A tryptophan on the face of a helix was the most distinctive residue of the site studied on the target, a universal stress protein from Nitrososphaera sp. The binder was a 112-residue nanobody. Nothing was measured experimentally; all structures and outcomes were computed.

Target sequence: MKRPYTILVAVDQSENAKRALKTAIWLAKSTGARLIAVHVVPPPPVAEGVAPTTLERLEKAYLSMGSRILADLAWEAGTKHGFKIETLLETGDAREKILAAAKENSADIIVIGSRGMGRIGRLLLGSVSQSVVQNARIPVLVVK

Starting nanobody: EVQLVESGGGLVQAGGSLRLSCVASGITLNGDLQAWYRQPPGNERDWVATIYRRSSFYADSVKGRFTVSRDNAKNTLYLQMNSLEPEDTATYYCWDNEYDIWGQGTLVTVSS

Predicted complex (target, then binder):
Amino acid sequence: MKRPYTILVAVDQSENAKRALKTAIWLAKSTGARLIAVHVVPPPPVAEGVAPTTLERLEKAYLSMGSRILADLAWEAGTKHGFKIETLLETGDAREKILAAAKENSADIIVIGSRGMGRIGRLLLGSVSQSVVQNARIPVLVVK
Amino acid sequence: EVQLVESGGGLVQAGGSLRLSCVASGITLNGDLQAWYRQPPGNERDWVATIYRRSSFYADSVKGRFTVSRDNAKNTLYLQMNSLEPEDTATYYCWDNEYDIWGQGTLVTVSS
């Protein structure tokens, strides 16, 4: 018996990510799939002379912001779209962690937003979306 | 039948403390994400705190004063609120993402 179809969507606070989430919700509702929203918190920048306790405080601040992003998006999914999303908070390089999360959760498709879209309608992919498109071994849906 | 019920709100003077409870029934609070939100009178809902798995995170406005916890044996979320100020006056809601539910809220009024 195969597991339910699974969609993984990469999210942050950008408008592109919000549009990607809306598209992912529509797709999940239409197919009966489960939807996992992943947010990847970057590690704090490491600079020479920065104390470990300062790095810990920065990491916790980044995680606090990430937890709010996921809670707010999940709340909005429920109240505005009538859809429950699962959430995953990761720390690390978004390019790597999105792919790892897709593999670990047996995702069938990755949904991501584009970044830096050109003013004349030309699509500019951010480094994360470009890397995911290039390296994913499953379908990737890029939402403009 | 599936519900969250908040309690423990009330009138308290500035500097005081309250402990809010959020009791779940019909479900088990074992998912990855719960949160407390508040809605001040006439204003938009504010994020207060998140429990993500075993970690707790707080809005800057309440950090150091509020503590969130979960008691799995009692199927209850708690919000301990210390050093309350009039700006903390709001209806407080708990929310569980796994079942996408929240309660009807409990009113906290902090007088000056």
């Amino acid at each position: 018996m195969k597991r339910p179809y699974t969609i993984l969507v990469a999210v942050d606070q950008s408008e592109n990510a919000k549009r990607a989430l809306k598209t992912a919700i529509w797709l999940a509702k239409s197919t009966g799939a489960r939807l996992i929203a992943v947010h990847v918190v970057p590690p704090p920048p490491v600079a020479e002379g920065v104390a470990p306790t300062t790095l810990e405080r920065l990491e916790k601040a980044y995680l606090s912001m990430g937890s709010r992003i996921l809670a707010d998006l999940a709340w909005e999914a429920g109240t505005k779209h009538g859809f429950k999303i699962e959430t995953l908070l990761e720390t690390g390089d978004a390019r790597e962690k999105i792919l790892a999360a897709a593999k670990e959760n047996s995702a069938d498709i990755i949904v991501i937003g584009s970044r830096g879209m050109g003013r004349i309608g030309r699509l500019l992919l951010g480094s994360v979306s470009q890397s995911v498109v290039q390296n994913a071994r499953i379908p990737v849906l890029v939402v403009k | 039948e599936v519900q969250l019920v908040e309690s423990g709100g009330g009138l308290v003077q500035a500097g005081g403390s309250l402990r809010l409870s959020c009791v779940a029934s019909g479900i088990t609070l074992n998912g990855d994400l719960q949160a407390w939100y508040r809605q001040p009178p006439g204003n938009e809902r504010d994020w207060v705190a998140t429990i993500y798995r075993r970690s707790s995170f707080y809005a800057d406005s309440v950090k150091g004063r509020f503590t969130v916890s979960r008691d799995n044996a009692k199927n209850t979320l708690y919000l301990q609120m210390n050093s309350l100020e009039p700006e903390d006056t709001a209806t407080y809601y708990c929310w569980d993402n796994e079942y996408d539910i929240w309660g009807q809220g409990t009113l906290v009024t902090v007088s000056s």

Residues are numbered sequentially along each chain, not by an antibody scheme. In the starting model, target Trp75 was surrounded by the nanobody's framework residues Tyr37, Arg45 and Trp102 and by Trp95 of CDR3. CDR2 lay against the same helix around target Leu63 to Ser67 and reached the neighbouring strand at Leu89, while CDR3 met the target loop at Lys84 and Ile85. All replacements were made in the nanobody, each variant being built from the best design so far, termed the parent sequence.

## Variant 1

In the Phe57Trp variant, predicted binding was far weaker than in the parent sequence. Phe57, in CDR2, had rested on target Leu63, Ser64 and Ser67, whereas the variant could not be placed reliably. The larger indole may not have fitted this stretch of helix.

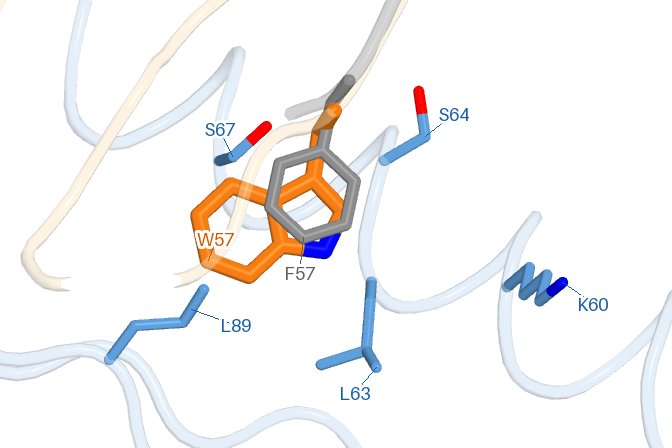
Phe57Trp near target Leu63, Ser64 and Ser67, with the old side chain gray, the new one orange and target residues blue. Here and below, any dashes link polar atoms that lie close in one sampled model; the text follows the consensus of the predictions, so the two can differ.

## Variant 2

Benchmarked against the parent sequence, Leu33His+Tyr52Arg+Tyr58Phe+Glu98Pro ranked far lower for predicted binding. Leu33 had contacted target Ala71 and Thr87, Tyr52 had hydrogen-bonded to the Leu89 backbone, and Glu98 had formed a salt bridge with Lys84. No dependable complex emerged, and the replacements' effects could not be separated.

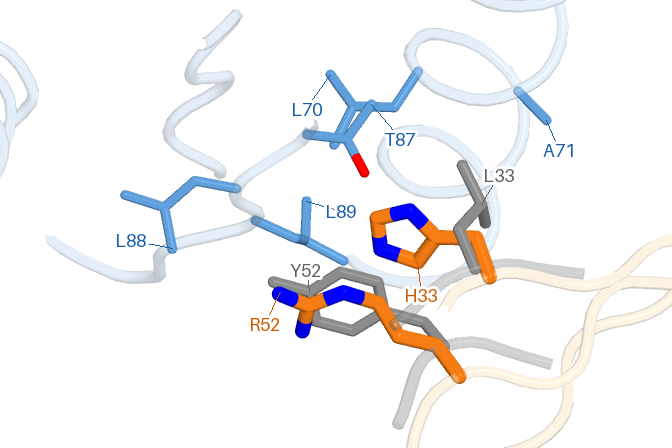
Tyr52Arg and Leu33His, overlaid on the parent pose, near target Ala71, Thr87 and Leu89.

## Variant 3

Built from the parent sequence, Ser56Asn+Phe57Leu+Tyr58Arg was predicted to be much the weaker binder. Its position on the target was uncertain. Ser56 and Tyr58 had only grazed target Lys60 and Ser64, respectively, so Phe57 had the most packing to lose, although its part was not isolated.

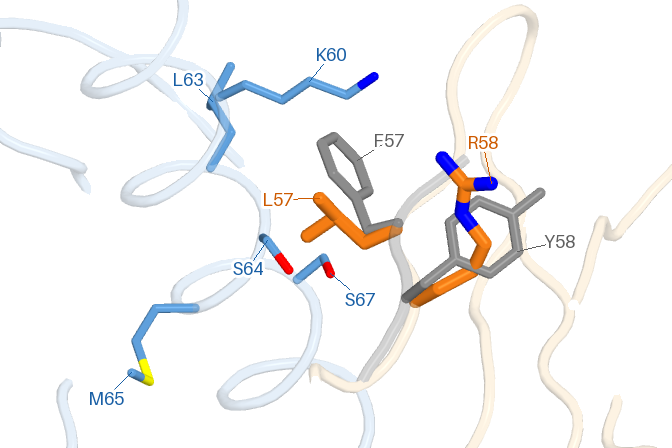
Phe57Leu and Tyr58Arg, overlaid on the parent pose, near target Leu63, Ser64 and Ser67.

## Variant 4

With Ser56Glu+Phe57Thr+Glu98Asp, modelled binding was far weaker than in the parent sequence, and no clear binding mode remained. Threonine may have covered too little of the helix, or the shorter aspartate may have reached target Lys84 poorly.

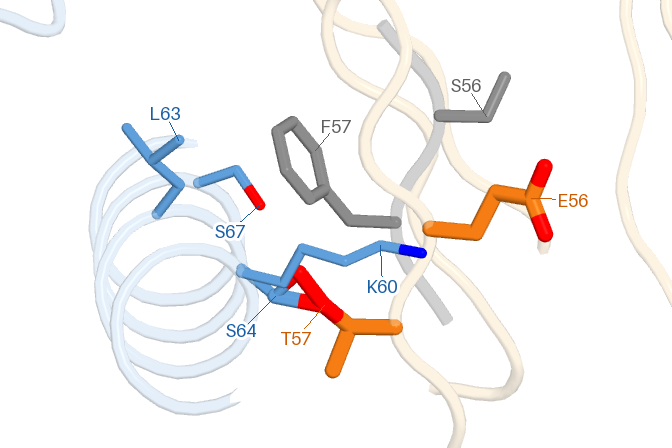
Phe57Thr and Ser56Glu beside target Lys60, Leu63, Ser64 and Ser67.

## Variant 5

Gln34Leu+Ser55Arg+Tyr58Glu ranked higher than the parent sequence for predicted binding. Where Tyr58 had merely brushed target Ser64, Glu58 hydrogen-bonded to it through its own backbone. Arg55 newly grazed target Leu63, Phe57 gained packing against Lys60, and position 34 remained without lasting contact. The main-chain bond suggested that CDR2 had settled more closely on the helix, but no single replacement could be credited. All three were carried forward.

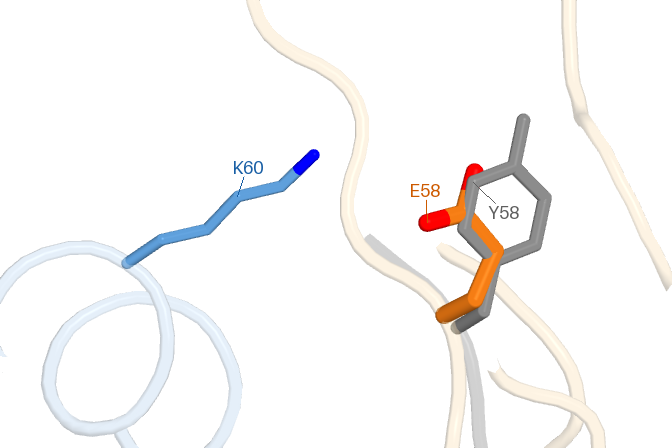
Tyr58Glu shown with target Lys60.

## Variant 6

Derived from the new parent sequence, Thr50Ile+Phe57Tyr+Trp95Val+Asn97Trp was computed to be by far the weaker binder. Thr50 and Phe57 had met the helix around target Ser67, Trp95 had covered Ala71, Ala74 and Trp75, and Asn97 had bonded to the Ile85 backbone. The variant lacked a credible orientation, and lost aromatic packing around Trp75 was one of several possible causes.

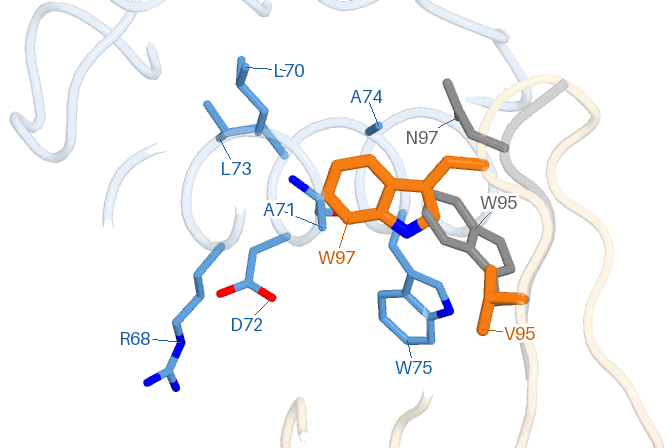
Asn97Trp and Trp95Val, overlaid on the parent pose, near target Ala71, Ala74 and Trp75.

## Variant 7

In the Asp100Asn variant, the predicted bond with the target was stronger than in the parent sequence. Asp100, in CDR3, had scarcely reached target Gly78, whereas Asn100 sat against it and hydrogen-bonded to its backbone. Unlike a carboxylate, the similarly sized amide can donate a hydrogen bond to a carbonyl, which probably explained the gain. Asn100 was retained.

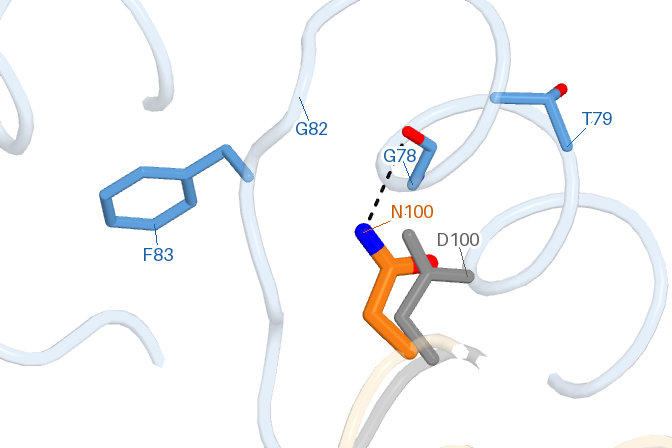
Asp100Asn beside target Gly78 and Thr79.

## Variant 8

Against the parent sequence, Asn97Tyr ranked far lower for computed binding. Asn97 had hydrogen-bonded to the backbone of target Ile85, and with tyrosine the nanobody could no longer be positioned with confidence. A short amide apparently suited this approach to the target loop better than a bulky ring.

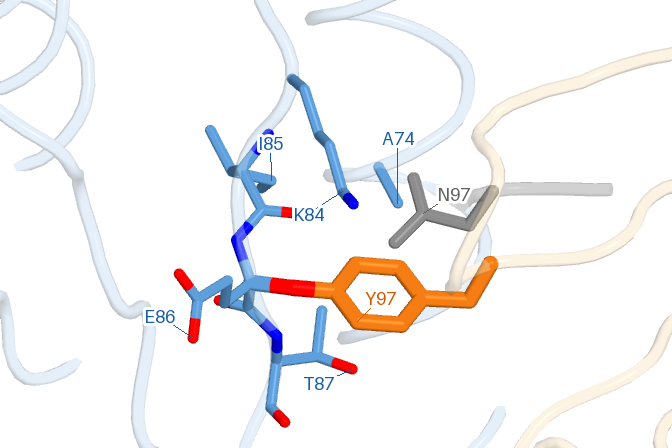
Asn97Tyr beside target Lys84, Ile85 and Thr87.

## Variant 9

Asn30Gly+Ser56Ala+Phe57Ile was predicted to be a weaker binder than the parent sequence. The nanobody shifted, leaving Ile57 on target Ser67 and Arg68, whereas Phe57 had spanned Lys60 to Ser67. Tyr52 and Arg55 gained contacts, but Tyr37 lost its hydrogen bond to target Asp72, and Leu33 and Thr50 lost their packing on Thr87 and Ser67, respectively. These losses presumably outweighed the gains; which replacement caused the shift was unresolved.

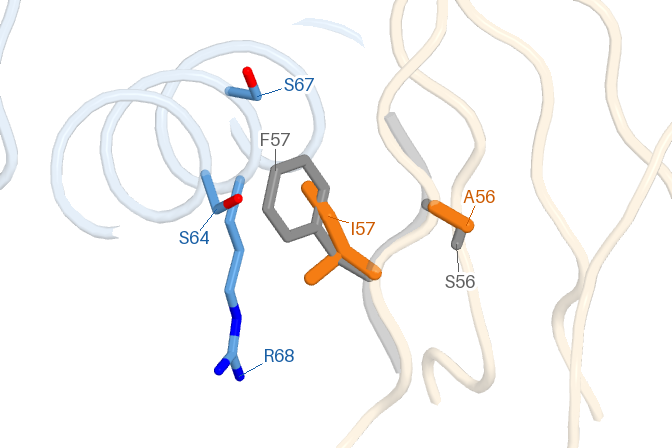
Phe57Ile and Ser56Ala near target Ser64, Ser67 and Arg68, with the parent laid onto the new pose.

## Variant 10

In Leu33Ser+Tyr52Thr+Asn97Leu+Glu98Asp, expected binding was far weaker than in the parent sequence, with no trustworthy placement. All the original residues had contacted the target segment from Lys84 to Leu89. Among other possible causes, a leucine side chain at position 97 could not hydrogen-bond to that segment's backbone.

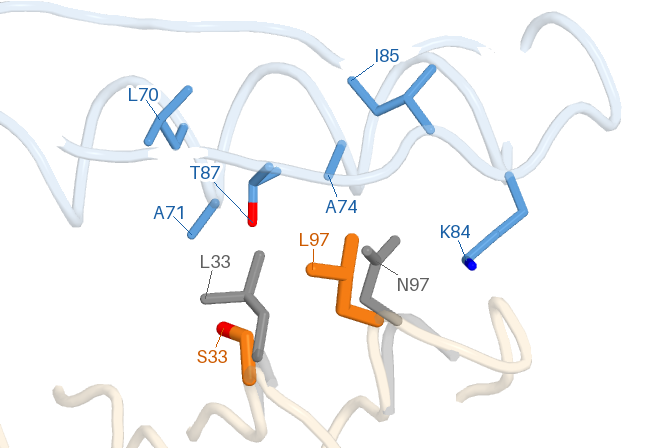
Asn97Leu and Leu33Ser, overlaid on the parent pose, near target Ala71, Ile85 and Thr87.

## Variant 11

Tyr52Ser+Arg53Gln+Asn97Met ranked far below the parent sequence for predicted binding. Tyr52 and Asn97 had bonded to the target backbone at Leu89 and Ile85, while Arg53 had only skimmed the strand. The new contacts could not be assigned, but the result was consistent with a preference for asparagine at position 97.

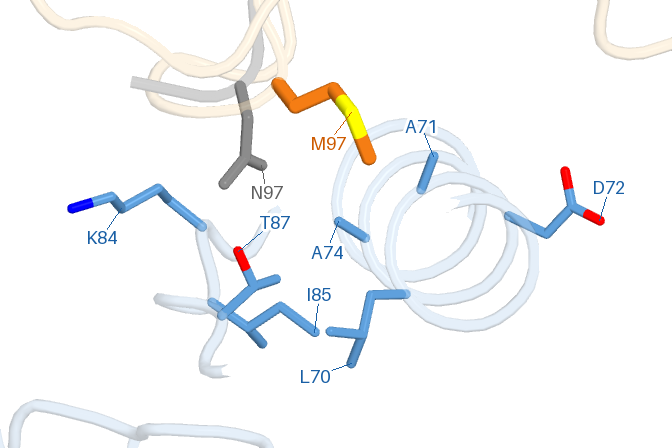
Asn97Met, overlaid on the parent pose, near target Ala74, Lys84 and Ile85.

## Variant 12

Made from the same parent sequence, Leu33Phe+Tyr52Pro+Asn97Tyr was modelled as much the weaker binder. The former contacts with target Ile85, Thr87 and Leu89 gave way to an undefined arrangement. Asn97Tyr alone had sufficed for such a loss, so little could be inferred about the other replacements.

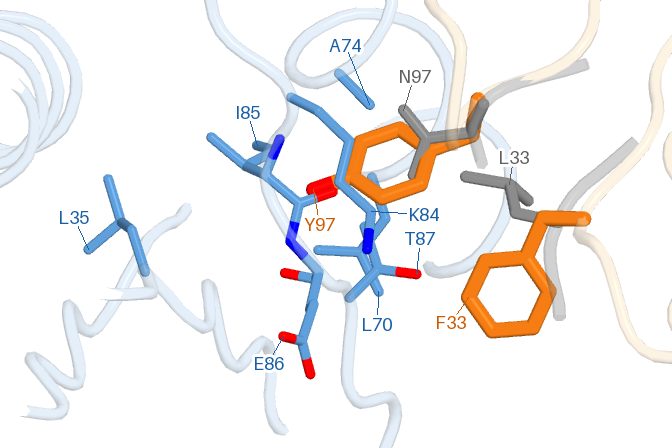
Leu33Phe and Asn97Tyr, overlaid on the parent pose, near target Ala74, Ile85 and Thr87.

## Variant 13

With Arg53Lys+Arg55Tyr+Phe57Trp, predicted binding was far weaker than in the parent sequence, and the geometry was unreliable. Both arginines had touched the target only lightly. Tryptophan in place of the well-packed Phe57 was the likeliest cause, given variant 1.

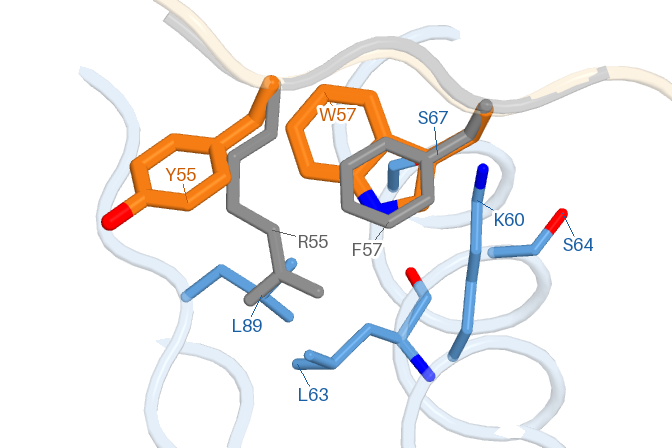
Phe57Trp and Arg55Tyr, overlaid on the parent pose, near target Leu63, Ser67 and Leu89.

## Variant 14

Benchmarked against the parent sequence, Arg54Asp ranked about equally for predicted binding. Neither residue at this CDR2 position made persistent contact with the target, which probably explained why a charge reversal was tolerated. The parent sequence was kept.

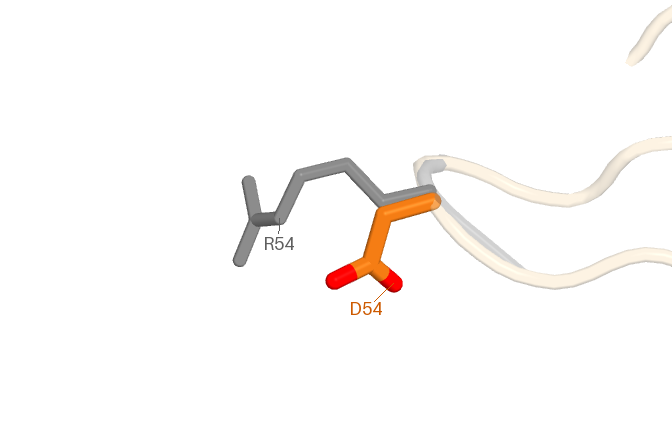
Arg54Asp, with no target residue close enough to be drawn.

## Variant 15

Ser56Ala was computed to be neither appreciably stronger nor weaker than the parent sequence. Serine and alanine both just brushed target Lys60, suggesting that the hydroxyl contributed little. The replacement was not adopted.

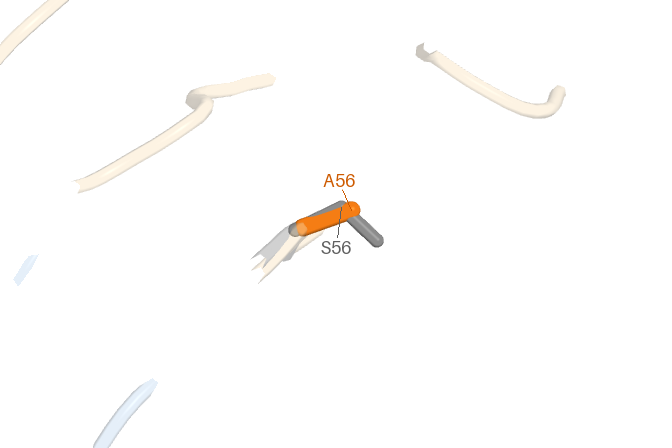
Ser56Ala, with no target residue near enough to appear.

## Variant 16

In Gly31Asp+Leu34Asn+Glu58Tyr+Asn100Ser, modelled binding was far weaker than in the parent sequence, and no convincing complex formed. Glu58 and Asn100 had hydrogen-bonded to target Ser64 and Gly78, so earlier gains may have been undone. The CDR1 positions 31 and 34 had lacked stable contacts, but could have acted through the nanobody's own conformation.

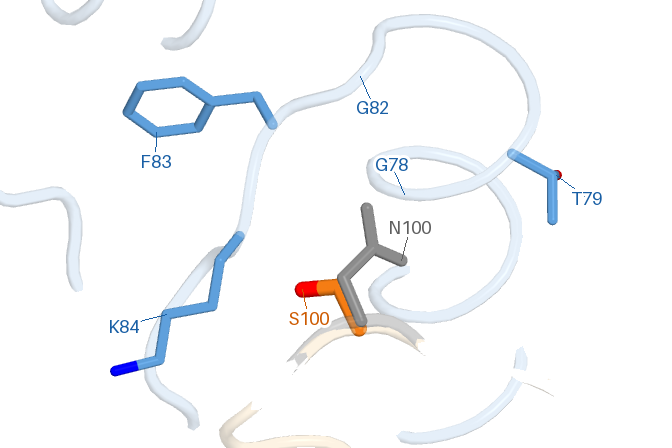
Asn100Ser, overlaid on the parent pose, near target Gly78, Thr79 and Lys84.

## Variant 17

Tyr52Gln+Arg53Gly+Arg54Asp+Phe57Ile ranked higher than the parent sequence for predicted binding. Tyr52 had engaged target Leu89, whereas Gln52 hydrogen-bonded to the backbone and side chain of Thr87, and Arg55 took over bonding to the Leu89 backbone. A flexible amide, able both to donate and to accept, plausibly suited this strand. Ile57 lay on target Leu63, Ser64 and Ser67, unlike in variant 9, suggesting that its fit depended on its neighbours. Gly53 and Asp54 made no lasting contact.

Elsewhere, nanobody Trp47 gained packing on target Ser67 and the Asp60 backbone bonded to Ser64, while Leu33 and Thr50 lost their packing. All four replacements were carried forward, with none credited individually.

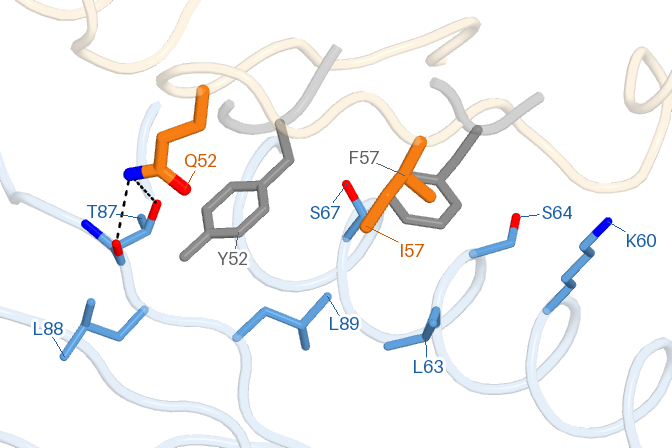
Phe57Ile and Tyr52Gln beside target Leu63, Ser64, Ser67, Thr87 and Leu89.

## Variant 18

Built from this parent sequence, Asp32Ala+Arg55Pro+Glu58Asn+Asn100Gly was predicted to be far the weaker binder. Asp32 had formed a salt bridge with target Lys84, and the others had hydrogen-bonded to Leu89, Ser64 and Gly78, respectively. The variant had no well-defined position, perhaps because polar anchors were disturbed across the site or because proline distorted CDR2.

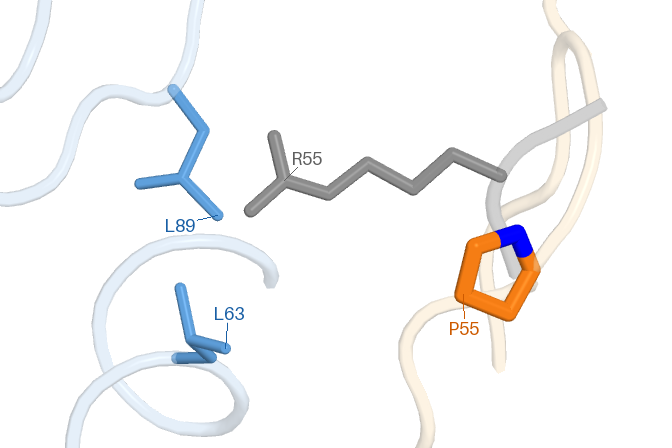
Arg55Pro, overlaid on the parent pose, near target Leu63 and Leu89.

## Final design and preferences of the site

Variant 17 was the best design overall and ranked far above the starting nanobody for predicted binding. It carried Gln34Leu+Tyr52Gln+Arg53Gly+Arg54Asp+Ser55Arg+Phe57Ile+Tyr58Glu+Asp100Asn, and its interface was modelled with confidence.

Final sequence: EVQLVESGGGLVQAGGSLRLSCVASGITLNGDLLAWYRQPPGNERDWVATIQGDRSIEADSVKGRFTVSRDNAKNTLYLQMNSLEPEDTATYYCWDNEYNIWGQGTLVTVSS

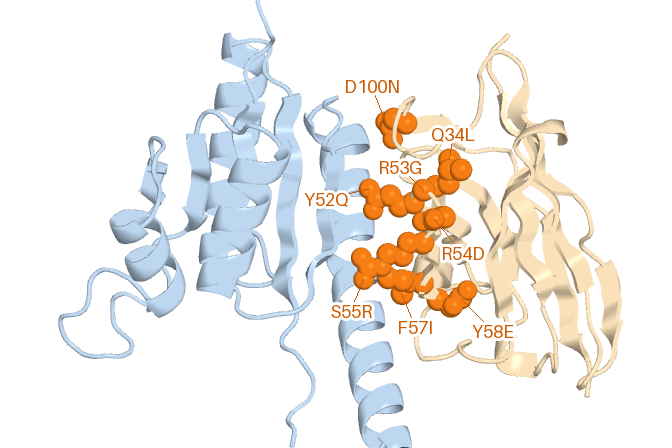
The final complex, with the target pale blue, the nanobody pale orange and side chains differing from the start as orange spheres.

The predictions favoured a largely aromatic enclosure for target Trp75, supplied by nanobody Tyr37, Arg45, Trp95 and Trp102, with Trp47 further along the helix. This rested mainly on contacts, since only Trp95 was ever replaced, and never alone. Position 57 was best served by phenylalanine or, with suitable neighbours, isoleucine against target Leu63, Ser64 and Ser67.

Around this core, the models favoured polar side chains able to bond to the target backbone: Asn97 at Ile85 and Asn100 at Gly78, both supported by single replacements, and Gln52 at Thr87 and Arg55 at Leu89, supported only in combination. The nanobody's acidic Asp32 and Glu98 paired with target Lys84, and Asp46 with Arg68, while the backbones of Glu58 and Asp60 held Ser64. Positions 54 and 56 tolerated the single replacements tested. The predictions argued against tryptophan at position 57, bulky or nonpolar residues at position 97, and replacing several polar anchors at once.